Researcher: The target is the probable chemoreceptor glutamine deamidase CheD.

Target sequence: MFPGYAQDFSDSGDIILHIGHYSIVDYSKERFRTKSRTIIYGLGSCIALIMFDDRNKMGGMSHILLPSSKRAKNIGFPHKYADLSVKCLTYELISKGAHLKNINAIIIGGSRIFDNMVFEIGRDNVKTVKKHLTKFNIKIVKEETGGSKGRTVIYEPFNNNLVLVKFTSEKDYCKL

Starting minibinder: SDQRDNLRALLFFAVELGELLQYYEDERERAQILRQLREVRDAMRRDAAAAGPDLVAEVRRAMAVKRRKGFDLSKINLN

Predicted starting complex, target first:
């Protein structure tokens, strides 16, 4: 198990996915009838990266904070960095039975909720994730990125890889 | 409820800002992050006061979980 595997769960058994952490869910039948959801609350400039192989019923999600690991003093959790997380999440899925040719991606986040920052972390996160997904020839099938609002994201791999997104100030979740 | 979800989102924004503060060393960049942390803190205080003691208790529990996960929001100087 690589550094940052999800360790936090809600009372109902949902996976709470913190910055730099990731989860892998095998949602093949019967053995996985418990319908675990993976949730990121308060997604700002961070990226929720979802990758899944629906043929082999394998889904993964990571919570990315920064675009590049190049200036990091210590890597720590590789999924904290967009350049490493795309590679590491892909490798984790393959190591558990996914086939690269079947993997599709969904990306959420990268908003500019803090308007007076000199740097554009959210935009740079989106660009770097896309760059590395292209490098692996992984198709982005859904995207909800940019803007100025924070998001809460729910991923339900067992439910046809459903992704629900709620903007922080709003009441209702929307299907992505 | 919506109030609980919003307060939880503000907490996780504070966590995100705290992570950024540990990463950025430039004084100007750090000052911008600290200013945003103060705005999030003030928003959390307003929402907690409006929500009542049950939601305040939930926020306190969430902060305790964050402390055990290696991040302690209370250590961030917002002055």
């Amino acid at each position: 198990m690589f550094p940052g595997y999800a360790q936090d769960f809600s009372d109902s058994g949902d996976i709470i996915l913190h910055i730099g952490h990731y989860s892998i869910v095998d949602y093949s039948k019967e053995r996985f009838r418990t319908k675990s959801r993976t949730i990121i609350y308060g997604l700002g400039s961070c990226i929720a990266l979802i990758m899944f192989d629906d043929r082999n019923k394998m889904g993964g999600m990571s919570h990315i904070l920064l675009p590049s690991s190049k200036r990091a003093k210590n890597i720590g959790f590789p999924h904290k960095y967009a350049d490493l997380s795309v590679k590491c999440l892909t490798y984790e899925l393959i190591s558990k039975g996914a086939h690269l040719k079947n993997i599709n991606a969904i990306i959420i986040g990268g908003s500019r909720i803090f308007d007076n920052m000199v740097f554009e972390i959210g935009r740079d996160n989106v660009k770097t994730v896309k760059k590395h997904l292209t490098k692996f020839n992984i198709k982005i099938v859904k995207e909800e990125t940019g803007g100025s609002k924070g998001r809460t994201v729910i991923y339900e791999p067992f439910n046809n890889n459903l992704v629900l997104v709620k903007f922080t100030s709003e009441k209702d979740y929307c299907k992505l | 409820s919506d109030q609980r979800d919003n307060l939880r989102a503000l907490l996780f924004f504070a966590v995100e800002l705290g992570e950024l503060l540990q990463y950025y060393e430039d004084e100007r960049e750090r000052a911008q992050i600290l200013r945003q942390l103060r705005e999030v803190r003030d928003a959390m205080r307003r929402d907690a006061a409006a929500a009542g003691p049950d939601l305040v208790a939930e926020v306190r529990r969430a902060m305790a979980v964050k402390r055990r996960k290696g991040f302690d929001l209370s250590k961030i100087n917002l002055n």

Modeller: Every structure and outcome here is computed by a prediction model, with no binding measured.

Researcher: The first trial is D2Q/R8M, in the binder's first helix. Asp2 rests against target Lys171, while Arg8 lies against target Tyr41 and hydrogen bonds to it. What happens?

Modeller: The pair ranks better and becomes the working design. Gln2 still meets Lys171, and Met8 covers Tyr41 without the hydrogen bond. Binder Arg4 now bonds to Tyr41, and binder Asp5 to target Tyr173. Methionine may suit the aromatic ring, but neither edit can be credited alone.

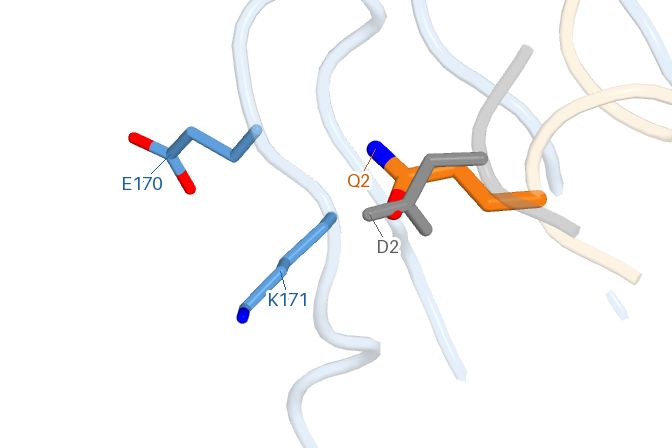
D2Q beside target Glu170 and Lys171, with the old side chain gray, the new one orange and target residues blue. These views use one predicted model apiece and draw its polar contacts as dashes; the description keeps to bonds found in a majority of the models.

Researcher: What about A9S/F13R? In the same helix, Ala9 only grazes the target, while Phe13 sits on target Gly42, Leu43, Ile113, Gly150 and Thr168.

Modeller: It is predicted to be neutral, so the working design stays. Ser9 hydrogen bonds to target Thr152, and Arg13 keeps only Gly42. New polar contacts may offset the lost packing.

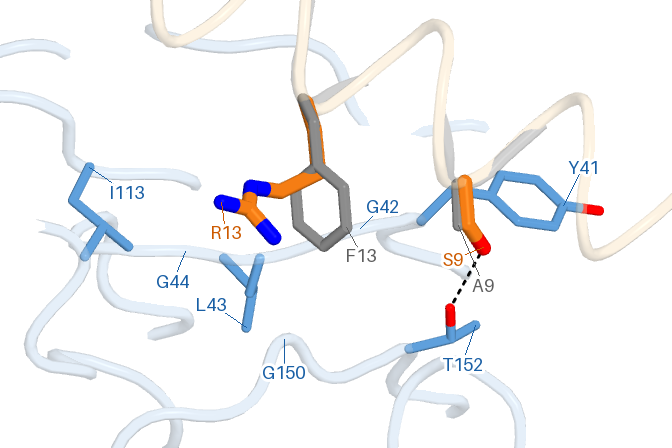
A9S/F13R with target Gly42, Ile113, Gly150 and Thr152.

Researcher: F13P/L20Y changes that phenylalanine along with Leu20, which touches target Leu65 and Ile121.

Modeller: This ranks far worse, and the model cannot place the binder reliably. Proline probably disrupts the first helix, though the bulkier tyrosine could also be responsible.

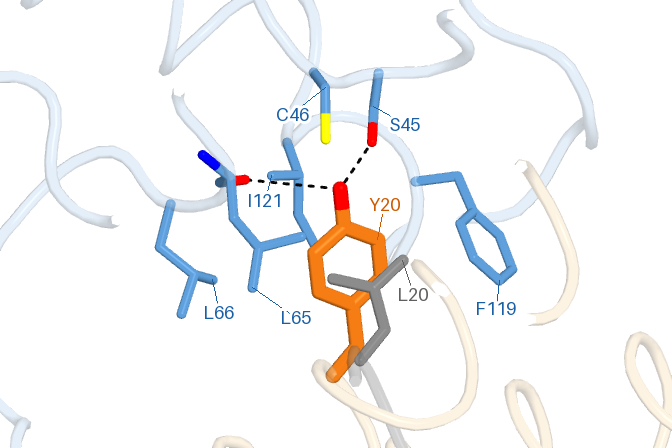
L20Y with target Leu65, Leu66, Phe119 and Ile121.

Researcher: And M8Q/K69T? Met8 lies on target Tyr41, and Lys69, in the third helix, brushes target Gln7.

Modeller: The predicted effect is negative. Gln8 still meets Tyr41 and Thr69 skims target His18, but the hydrogen bonds from binder Arg4 and Asp5 disappear. A nonpolar side chain may serve better at position 8, although the second edit clouds that inference.

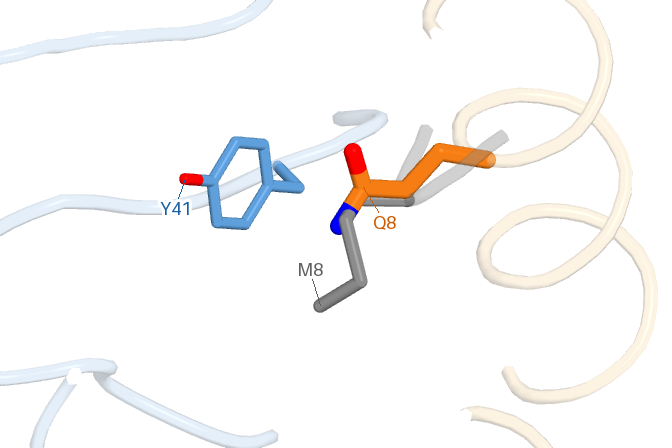
M8Q beside target Tyr41.

Researcher: A9G/Q36W alters the lightly touching Ala9 and, in the second helix, Gln36, which leans on target Phe114.

Modeller: That variant is inferior by the score. Trp36 reaches target Phe114 and Asp115, but binder Asp5 and Phe12 lose contacts. Glycine might loosen the helix, or tryptophan's bulk might shift the binder.

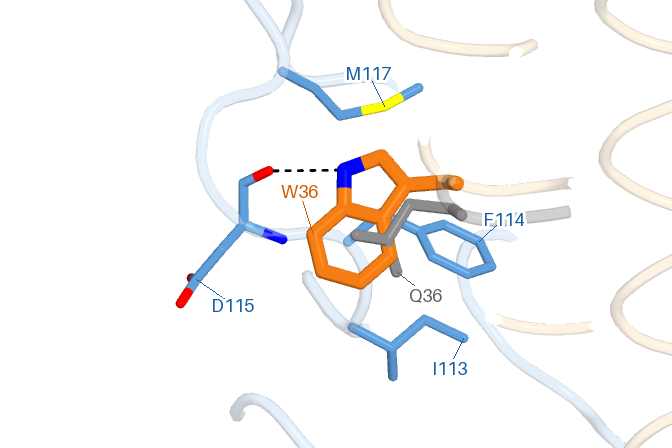
Q36W with target Ile113, Phe114, Asp115 and Met117.

Researcher: How does E16I fare? Glu16, in the first helix, hydrogen bonds to the backbone of target Gly44 and Ser45 and to the Ser45 side chain, and touches target Cys46.

Modeller: It is far less likely to bind, by the model, and no dependable arrangement emerges. A carboxylate suits a loop offering backbone amides and a hydroxyl. Isoleucine's side chain accepts no hydrogen bonds, so an anchor is probably lost.

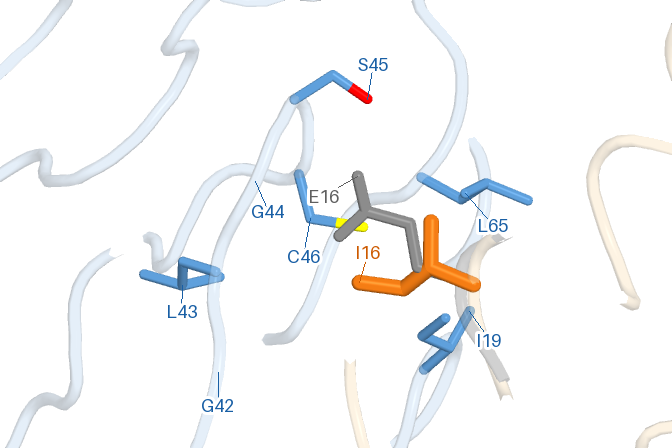
E16I laid onto the working design's pose, with target Gly44, Ser45 and Cys46.

Researcher: R4S replaces the first-helix arginine that lies against target Tyr41 and bonds to it.

Modeller: It ranks worse. Ser4 makes no lasting target contact, and binder Asp5 loses its bond to target Tyr173. Serine is presumably too short to secure this end of the helix.

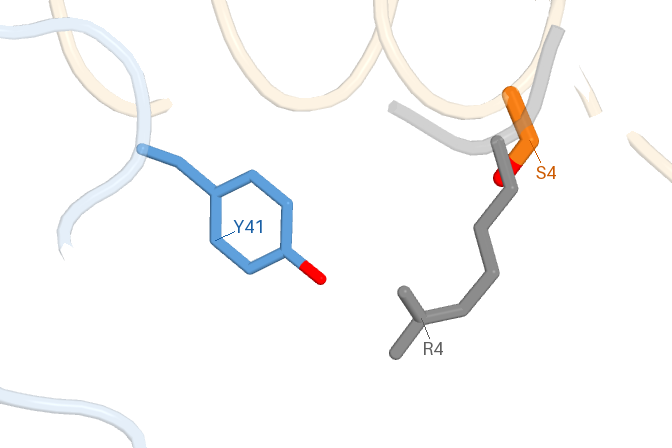
R4S beside target Tyr41.

Researcher: What does E29S do? Glu29, in the second helix, only just reaches target Val118.

Modeller: It is predicted to be beneficial and joins the working design. Ser29 has no persistent target partner, and binder Asp5 and Gln32 each give up an interaction, so the contacts do not explain the gain.

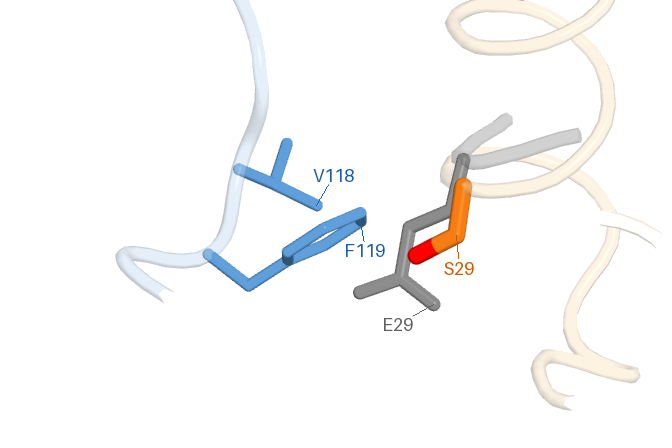
E29S with target Val118 and Phe119.

Researcher: And K69R? In the working design, Lys69 now rests on target His18.

Modeller: The ranking is about the same, and the edit is not kept. Arg69 makes no stable contact, and binder Lys66 loses its hydrogen bond to His18. Those contacts seem to count for little in this design.

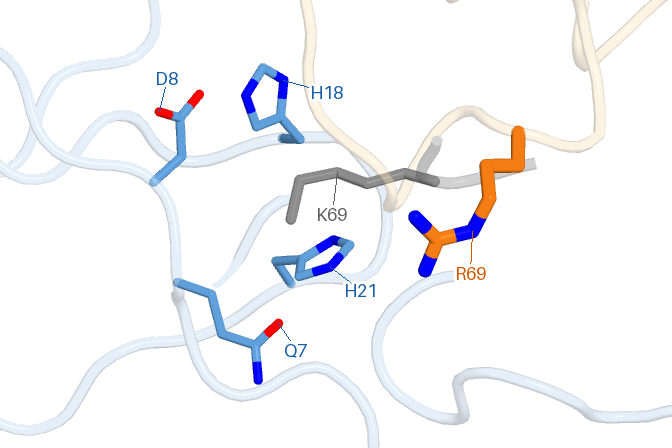
K69R with target Gln7, Asp8, His18 and His21.

Researcher: F13S removes the ring that covers target Gly42, Leu43, Ile113, Gly150 and Thr168.

Modeller: The predicted effect is neutral, and Phe13 stays. Ser13 hydrogen bonds to the Gly42 backbone, binder Asn6 bonds to target Lys166, and binder Leu20 and Ile33 reach target Phe114. These may compensate, which fits the earlier tolerance of arginine here.

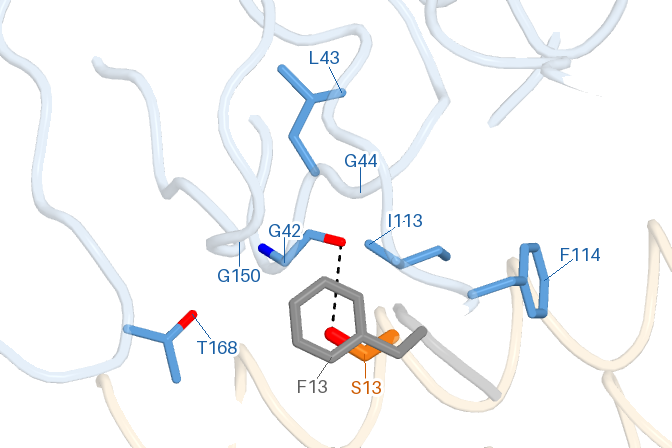
F13S with target Gly42, Leu43, Ile113 and Thr168.

Researcher: F12G changes its neighbour, which contacts target Ile16, His18, Ile40, Tyr41, Gly42 and His63.

Modeller: This is far superior by the score and is carried forward. Gly12 merely grazes Tyr41 and Gly42, but binder Asp5 gains a salt bridge to target Lys166, and binder Val65 and Lys69 settle against target Asp8. Despite its many contacts, the ring may have propped the third helix away from the target.

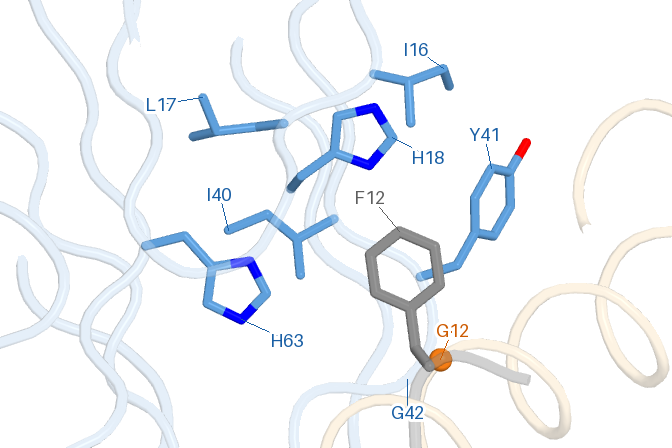
F12G with target Ile16, His18, Ile40, Tyr41 and His63.

Researcher: What about D26I? Asp26 sits in the loop between the first two helices, with no consistent target contact.

Modeller: It is predicted to be strongly deleterious. Ile26 does not engage the target either, while binder Val65 loses target Asp8 and binder Lys66 loses target His18. Aspartate often stabilizes turns and helix starts, so the edit may disturb how the helices are held together.

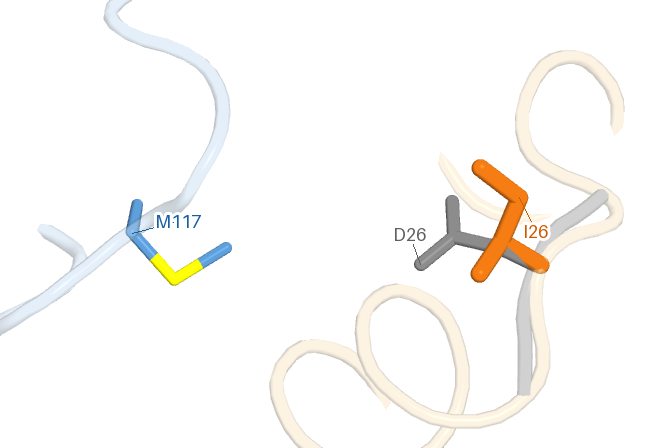
D26I with target Met117.

Researcher: And F13Y/I33L? Phe13 now lies on target Gly42, Leu43, Gly150 and Thr168, while Ile33, in the second helix, has no lasting contact with the target.

Modeller: The pair is about equal by the score, so the working design is unchanged. Tyr13 keeps those partners, adds target Gly44 and Ile113, and hydrogen bonds to Thr168, while Leu33 meets target Met117. The extra contacts bring no clear gain, again suggesting that position 13 accepts quite different side chains.

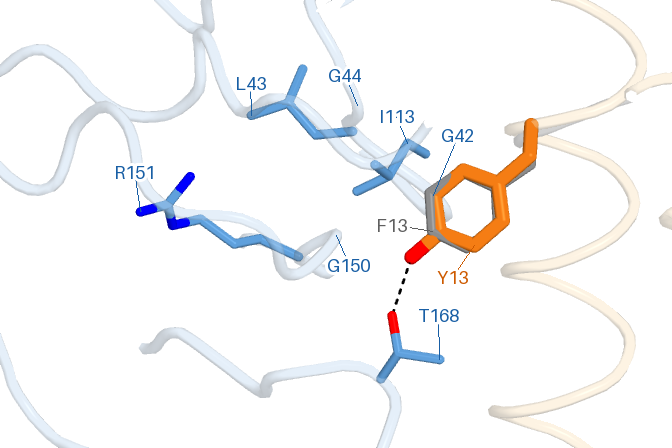
F13Y with target Gly42, Leu43, Gly44, Ile113, Gly150 and Thr168.

Researcher: E58R reverses a charge in the third helix, where Glu58 lies near the similarly charged target Asp11.

Modeller: The variant ranks far worse. Arg58 finds no regular target partner. Binder Glu25 gains a salt bridge to target Lys73, but binder Asp5, Val65 and Lys66 lose interactions. Extra positive charge near binder Arg61 may unsettle the helix, outweighing any relief from repulsion.

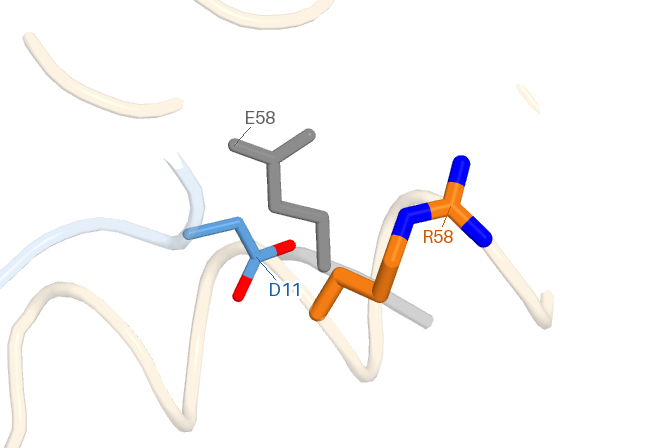
E58R beside target Asp11.

Researcher: What does E16D/L20E do? Glu16 hydrogen bonds to target Gly44 and Ser45, and Leu20 rests on target Leu65.

Modeller: The predicted effect is strongly negative, and the binder's placement becomes uncertain. Aspartate keeps the charge but may be too short to reach the loop, while Glu20 would put a charge against a nonpolar patch. Either edit could be responsible.

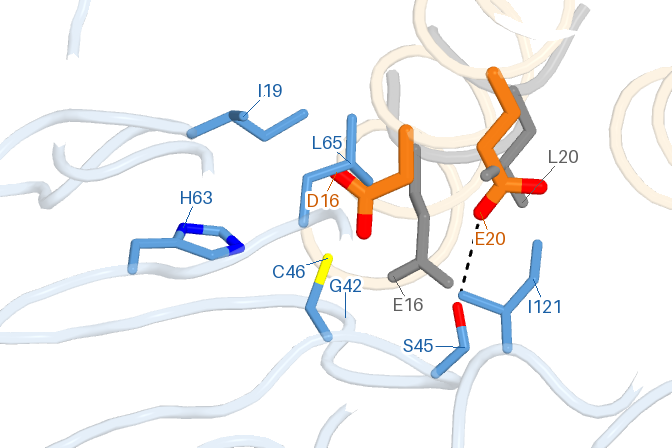
E16D/L20E with target Ser45, Cys46, Leu65 and Ile121.

Researcher: Which design ranks best overall?

Modeller: The one carrying D2Q/R8M/F12G/E29S. It ranks far better than the start, and its interface is predicted with confidence.

Final sequence: SQQRDNLMALLGFAVELGELLQYYEDERSRAQILRQLREVRDAMRRDAAAAGPDLVAEVRRAMAVKRRKGFDLSKINLN

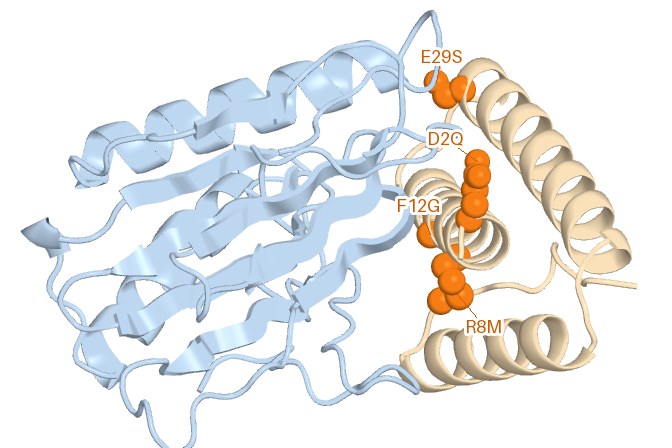
The final complex, with the target pale blue, the binder pale orange and the side chains changed by D2Q/R8M/F12G/E29S as orange spheres.

Researcher: What does this target want from a binder?

Modeller: The predictions favor a first helix anchored by glutamate at position 16, bonded to the target's Gly44 and Ser45. Near its start, binder Arg4 and Met8 engage target Tyr41, and binder Asp5 pairs with target Lys166. Further along, binder Glu19 pairs with target Lys80, while binder Leu17, Leu20, Tyr23 and Tyr24 offer nonpolar or aromatic surfaces to target Phe114, Leu65, Leu66 and Ile121. Glycine is strongly preferred to phenylalanine at position 12, perhaps making room for the third helix, whose basic Arg61, Lys66 and Lys69 meet target Asp11, His18 and Asp8. Serine is favored over glutamate at 29, and position 13 tolerates aromatic or polar side chains.

The predictions argue against replacing binder Glu16, shortening Arg4, or putting isoleucine at 26 or arginine at 58, even though those last two positions make little direct contact. Proline at 13 and a bulky or charged residue at 20 also look risky, though they appear only in paired edits.